The target is a DUF192 domain-containing protein from Streptomyces.

Target sequence: MRTWRDGDGTLTVDTDSGAGPEGQAVPLRIAASYRARTKGLLGRDGIEGAMMLTPCGSVHTFRMRFPIDVAYLDRKFTVLAVTTMKPGRLGLPRLRARHVVEAEAGAMERWGVRPGVRLELKAASATAPETS

Starting nanobody, numbered sequentially along the chain: EVQLVESGGGLVQPGGSLRLSCAASGYTFSLDVMGWYRQAPGKGREFVAAILLDGDANYADSVKGRFTISRDNSKNTVYLQMNSLRAEDTAVYYCAAIDLRGTGNGYWGQGTQVTVSS

Folding the sequences together gives this model.
Amino acid sequence: MRTWRDGDGTLTVDTDSGAGPEGQAVPLRIAASYRARTKGLLGRDGIEGAMMLTPCGSVHTFRMRFPIDVAYLDRKFTVLAVTTMKPGRLGLPRLRARHVVEAEAGAMERWGVRPGVRLELKAASATAPETS
Amino acid sequence: EVQLVESGGGLVQPGGSLRLSCAASGYTFSLDVMGWYRQAPGKGREFVAAILLDGDANYADSVKGRFTISRDNSKNTVYLQMNSLRAEDTAVYYCAAIDLRGTGNGYWGQGTQVTVSS
């Protein structure tokens, strides 16, 4: 099992062709610590790119100032569900979800992130995740 | 392992009140977020209300002013006081929680039936 750390990275949407992650990269922020996962997107008026919360089976949007798209991912980063959440909500927990990716409302559709799609999420090259 | 158990459902006339409870067991820390969803026959689950550790609460528009969520962190228990009940509130009410401190998992209870009928 990989152990993620807070930081930056990239998100790539894998194609069904098996060509690998050669498409455009979306900037990613990784929230892995308890502090980062509880803070989430608070204090922001929007987001460029995406934020991953890991480990995470659902999120809440309390005190947020804008709606977001939320993608629930299983252990292999396959999308289980995508929802749009208003501020002040608790997301519907998913039993298989291990990671959650948050983005600007409408972004998941633009990126082709939908149930069954596999995502590649990479931490910035300065620090790689370790398994433990 | 966290288990959520709801109670307090039942049959009530329109305009009446009920108080739902949901107790979490199998966990030694207070859960970061606790709340309620409901599911009416033939529909998906609908957000009702949720409350954070610090007591900050949010409600679906359809229940604001009628329902109040609260929690007792020492008992890992969340409550939903439902007043001025209407037929449209008829549903199975599910407790939900998020464990950010531990596994990151979300949890559901088994649900409790609320029926509003004259």

Every structure and outcome here came from computer prediction, and none was confirmed by experiment.

## Variant 1: position 98

With I98->L in the binder's CDR3, predicted affinity rose. Leucine lay against the same target loop residues as isoleucine, S58, V59 and L90, while binder Y37 lost its packing on target L90, and binder L100 on target T38. The contacts did not explain the gain, though leucine's shape may have fitted better. This variant became the parent, the design on which further edits were made.

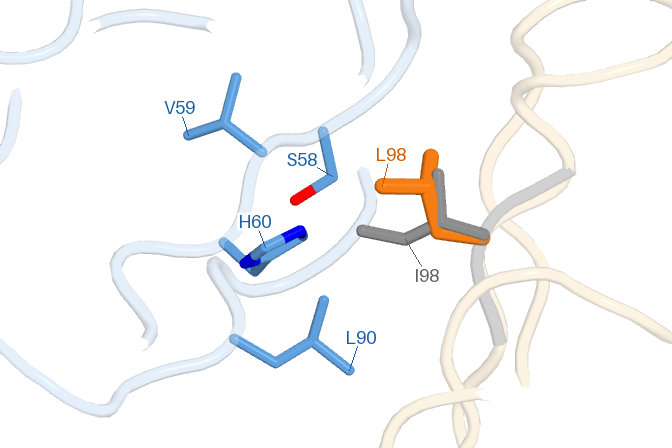
I98->L beside target S58, V59, H60 and L90, with the old side chain gray, the new one orange and target residues blue. The close-ups each come from a single predicted structure, whose polar contacts are dashed; the text follows the consensus of the predictions, so the two can differ.

## Variant 2: positions 52, 54 and 106

Combining L52->T and D54->E in CDR2 with G106->S in CDR3 sent computed binding sharply down. T52 kept target F62 but lost H60, E54 preserved the salt bridge to target R63, and S106 rested on target P93. Binder D32 and L100 also lost hydrogen bonds to the target's helical Y34 and R37. No single edit could be blamed, and the parent stayed.

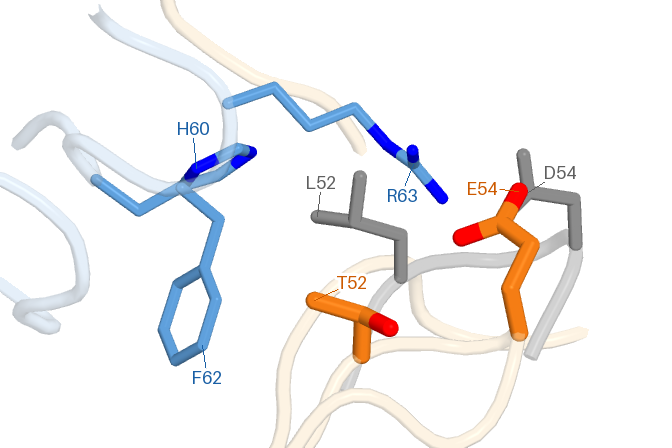
L52->T and D54->E with target H60, F62 and R63.

## Variant 3: position 104

G104->H in CDR3 left predicted affinity about the same. The glycine's backbone had hydrogen-bonded to that of target G57, whereas histidine only grazed P55 and G57. The edit was not kept.

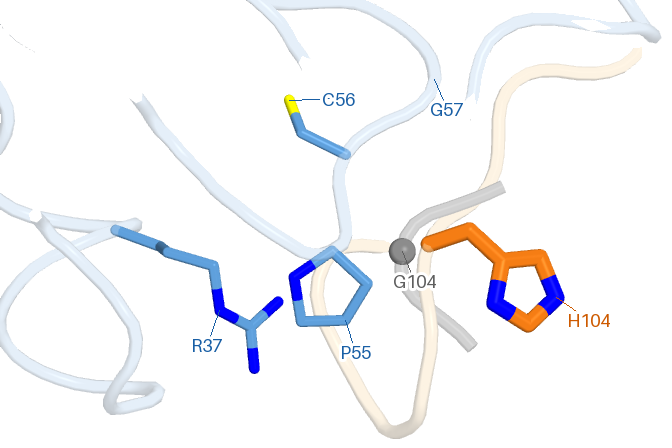
G104->H with target R37, P55, C56 and G57.

## Variant 4: positions 103 to 105

Together, T103->G, G104->H and N105->R in CDR3 were computed to be favorable. H104 now packed against target R37 and C56, hydrogen-bonded to R37's side chain and backbone, and made backbone bonds with G57 and S58. G103 hardly met the target, and R105 found no lasting partner. Since histidine alone had changed little, its neighbors probably helped it settle, perhaps through glycine's flexibility. All three edits entered the parent.

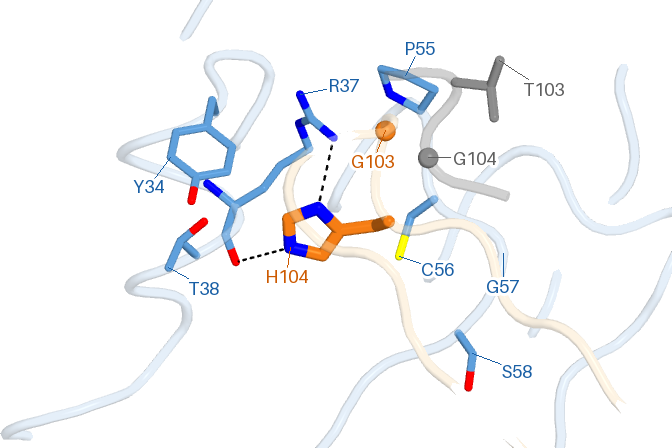
T103->G and G104->H with target R37, C56, G57 and S58.

## Variant 5: position 107

Computed binding held steady after Y107->M in CDR3. Both side chains merely brushed target P93, suggesting that little depended on this position. The parent kept tyrosine.

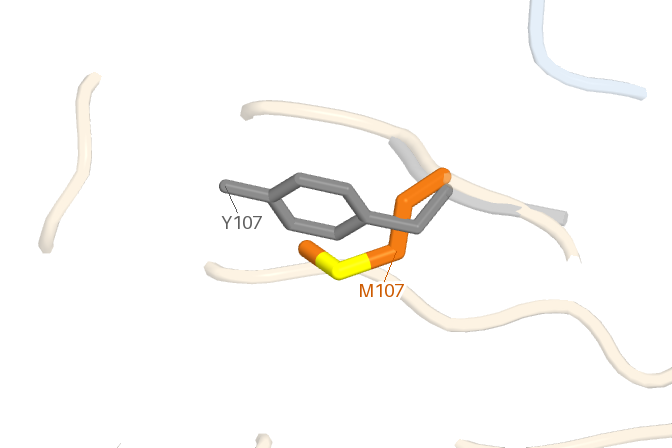
Y107->M, with no target residue near enough to be drawn.

## Variant 6: position 58

N58->G in CDR2 was computed to be roughly neutral. Asparagine had rested against target F62 and G88, which glycine scarcely reached, so that packing seemed dispensable. N58 remained.

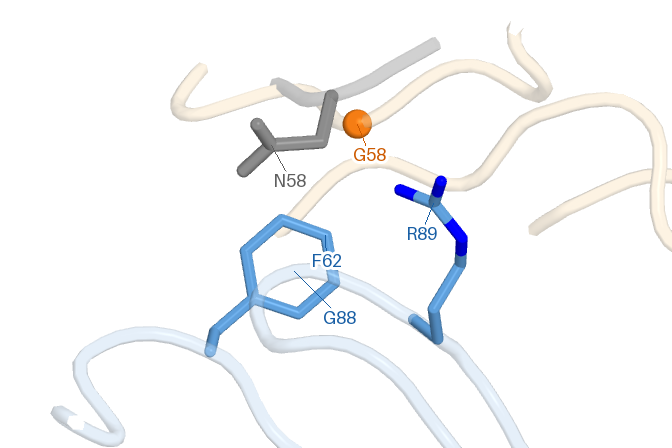
N58->G with target F62, G88 and R89.

## Variant 7: position 104

When H104->G restored the original glycine, predicted affinity fell. The backbone bond to target G57 survived, but the links to R37, C56 and S58 disappeared. Gains elsewhere, including a hydrogen bond from binder D32 to target Y34, did not compensate. This isolated histidine's contribution beside G103 and R105, and the parent retained it.

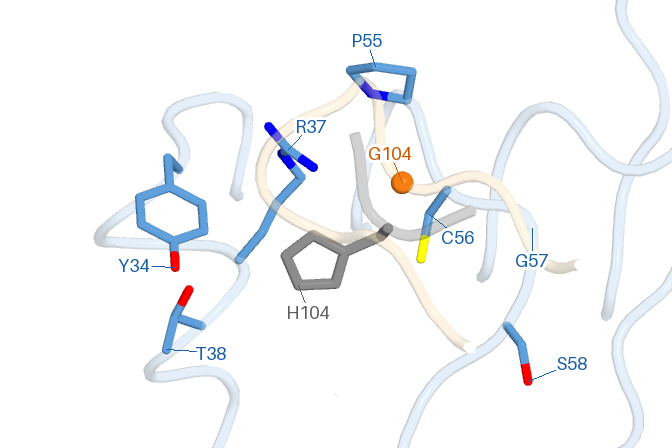
H104->G with target R37, C56, G57 and S58.

## Variant 8: position 52

L52->F in CDR2 made little difference to computed binding. Leucine had touched target F62, and the larger ring also reached H60 and R63, while binder N58 lost contact with F62. The changes may have offset each other, and the parent kept leucine.

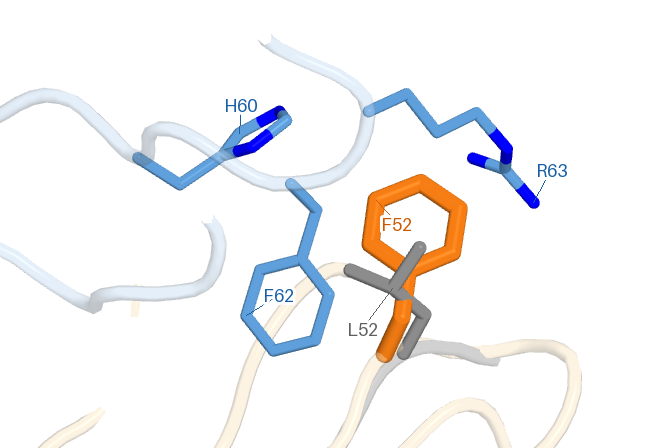
L52->F with target H60, F62 and R63.

## Variant 9: position 104

Predicted affinity was essentially unchanged by H104->Y. Tyrosine preserved the packing on target R37 and C56 and the bonds to the R37 and G57 backbones. It gave up those to R37's side chain and S58 but added hydrogen bonds to T38. Either polar ring apparently suited the site, and histidine stayed.

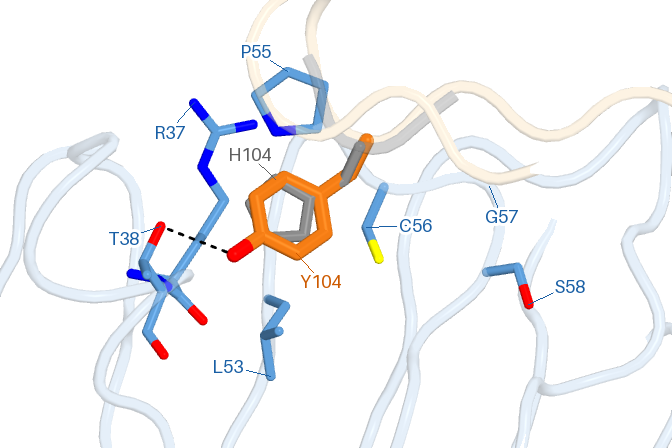
H104->Y with target R37, T38, C56, G57 and S58.

## Variant 10: position 51

I51->L in CDR2 left computed binding level. Each isomer made only glancing contact with target F62, and binder W108's loss of packing on target L92 had no evident cost. The edit was dropped.

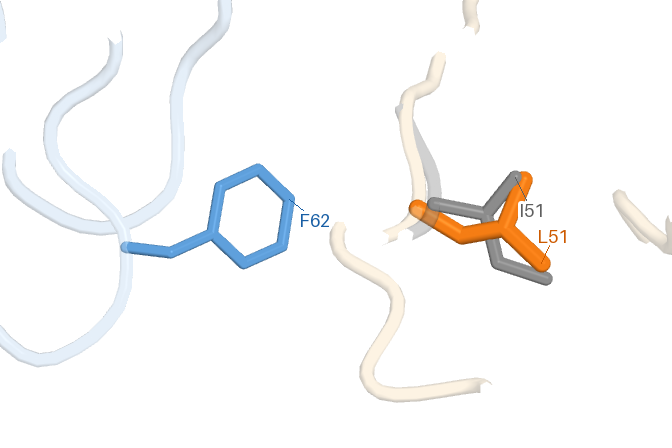
I51->L beside target F62.

## Variant 11: position 103

G103->Y was computed to be unfavorable. Tyrosine packed on target P55, which glycine had only skimmed. Binder G102 gained a backbone hydrogen bond to target R37, but binder R101 came away from target Y34. The bulk may have rearranged CDR3, and the parent kept glycine.

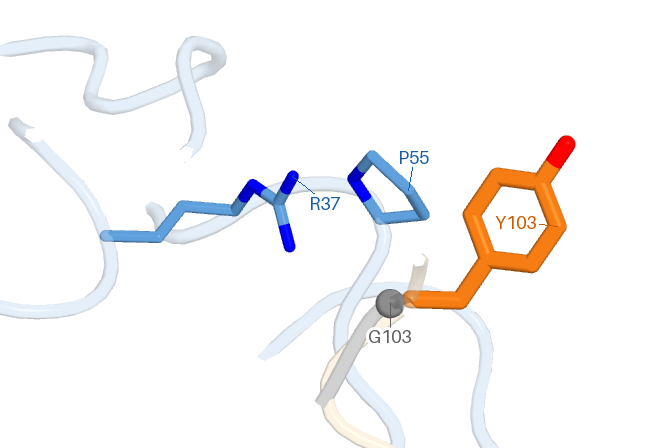
G103->Y with target R37 and P55.

## Variant 12: position 58

Predicted affinity fell steeply with N58->L. The parent's asparagine had lain against target F62 and G88, but the variant could not be placed reliably on the target, so its contacts offered no explanation. Because glycine had been tolerated, introducing leucine seemed a likelier cause than losing asparagine. The edit was discarded.

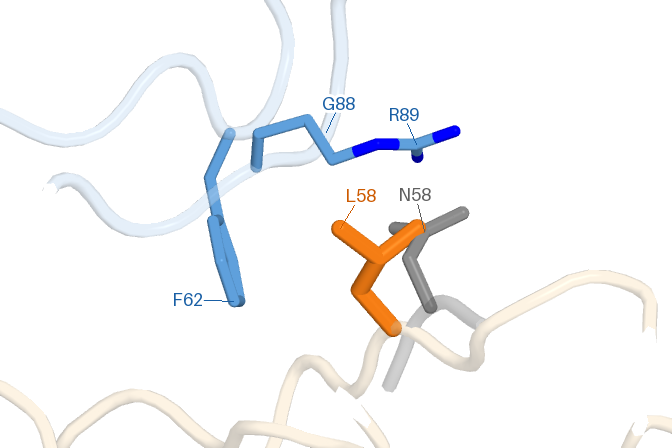
N58->L with target F62, G88 and R89.

## Variant 13: positions 56, 99 and 107

With D56->E in CDR2 and D99->E and Y107->M in CDR3, computed binding went down. E56 retained the packing on target F62 and the salt bridge to R63, position 99 still had no stable partner, and M107 stayed marginal. However, binder H104 lost its packing and side-chain bond with target R37, and binder R101 left target Y34. Y107->M had been neutral alone, which suggested one or both glutamates, or the combination, as the cause. None was kept.

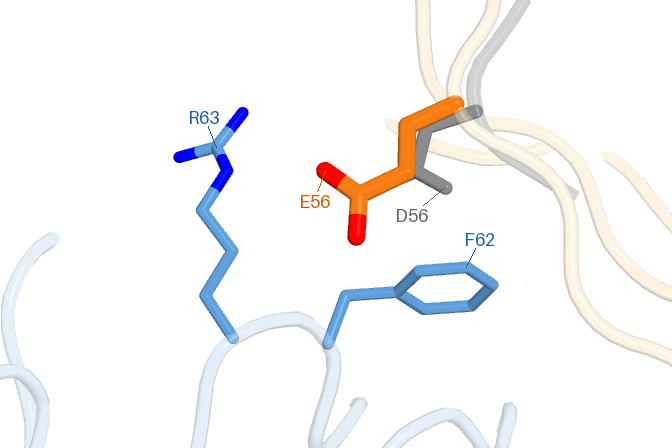
D56->E with target F62 and R63.

## Variant 14: position 103

G103->I made predicted affinity fall. Like tyrosine, isoleucine leaned on target P55, while binder G102 bonded to target R37 and binder R101 lost target Y34. The same pattern from an aliphatic side chain pointed to bulk or lost flexibility as the cause. Glycine stayed.

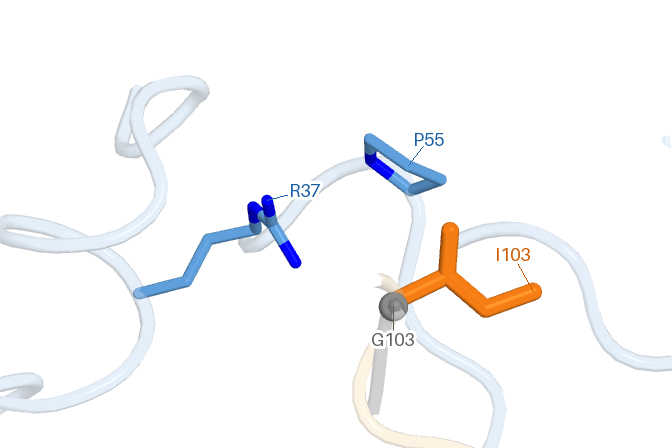
G103->I with target R37 and P55.

## Variant 15: positions 56, 58 and 59

The CDR2 edits D56->G, N58->L and Y59->L were computed to be strongly unfavorable. Glycine removed the acid that had paired with target R63, and Y59 had only grazed target R89. The modelled complex was too uncertain to show new contacts. N58->L alone had caused a large drop, so the other edits could not be judged, and the parent stood.

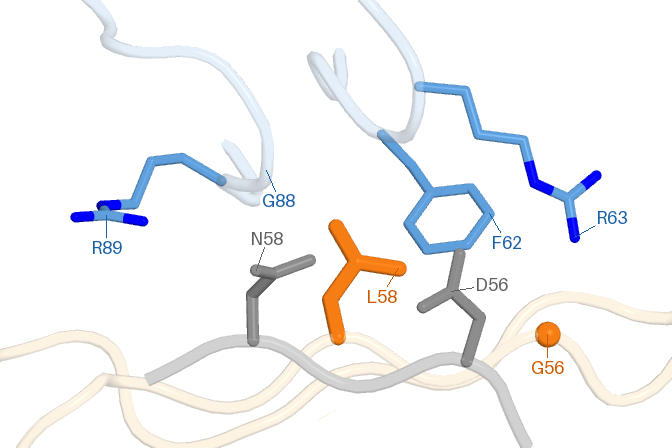
D56->G and N58->L with target F62, R63, G88 and R89.

## Variant 16: position 58

Computed binding went far down with N58->V. Valine still touched target F62 and G88, but binder D56 lost its packing on F62, and framework Y37 lost its hydrogen bond to the target L92 backbone. Together with the leucine and glycine variants, this suggested that branched, nonpolar side chains disturbed the fit here. Asparagine was retained.

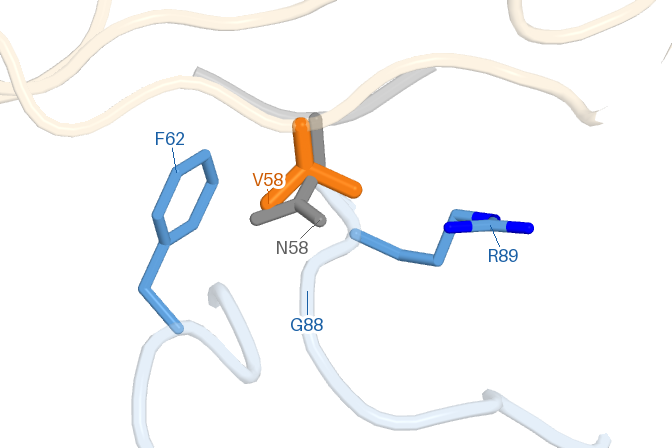
N58->V with target F62, G88 and R89.

## Variant 17: position 96

At the base of CDR3, A96->I made predicted affinity rise. The parent's alanine had hardly reached target L90 and P93, whereas isoleucine packed against both and against L92. Binder A50 also regained contact with target L90. The larger side chain probably filled spare room against this hydrophobic loop, and the variant became the parent.

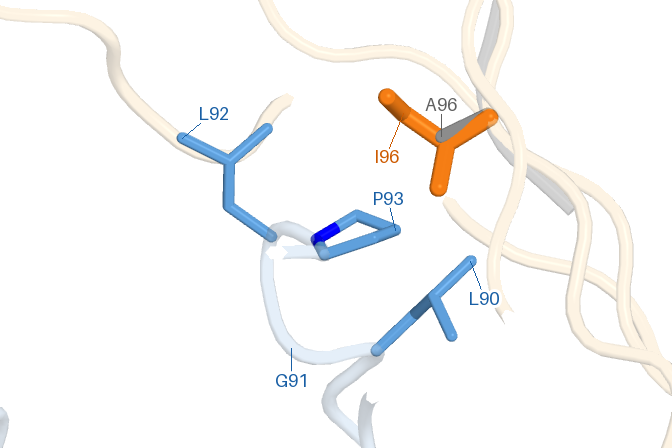
A96->I with target L90, G91, L92 and P93.

## Variant 18: position 103

G103->R was computed to be unfavorable. Arginine packed on target P55 and formed a backbone hydrogen bond with C56, both of which glycine had only brushed. Once again, binder G102 bonded to target R37 while binder R101 lost target Y34. Charged, aliphatic and aromatic replacements had thus behaved alike, suggesting that the loop needed glycine's small size or flexibility. The edit was not kept.

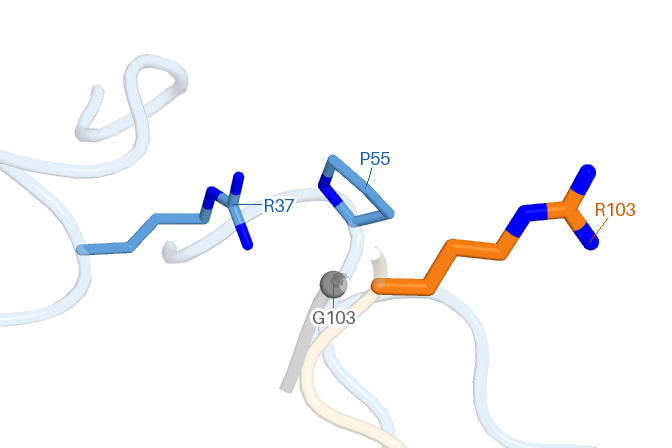
G103->R with target R37 and P55.

## The resulting design

The best design was variant 17, carrying A96->I, I98->L, T103->G, G104->H and N105->R. Its predicted affinity was far above that of the start, and its interface was modelled with confidence.

Final sequence: EVQLVESGGGLVQPGGSLRLSCAASGYTFSLDVMGWYRQAPGKGREFVAAILLDGDANYADSVKGRFTISRDNSKNTVYLQMNSLRAEDTAVYYCIALDLRGGHRGYWGQGTQVTVSS

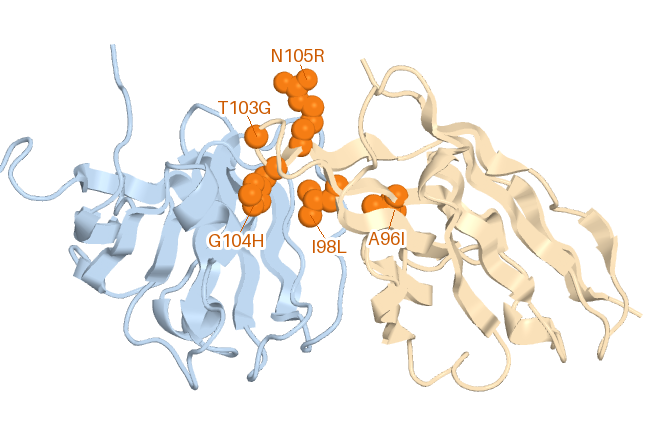
The whole final complex, with the target pale blue, the binder pale orange and side chains that differ from the start as orange spheres.

## What this target wanted

The predictions favored hydrophobic packing on the target's L90 to P93 loop and neighboring S58 to H60, best supplied by binder I96 and L98. Binder V33, Y37, R45, F47 and A50 surrounded these contacts without being varied, with Y37 hydrogen-bonding to the target backbone. Against target R37 and C56, the predictions favored a polar ring, histidine or tyrosine, at binder 104, with glycine at 103.

In CDR2, leucine or phenylalanine at 52 suited target F62. Binder D54 and D56 paired with target R63, although neither was edited alone. The predictions argued against bulky side chains at binder 103 and against leucine or valine at 58, where asparagine or glycine was tolerated.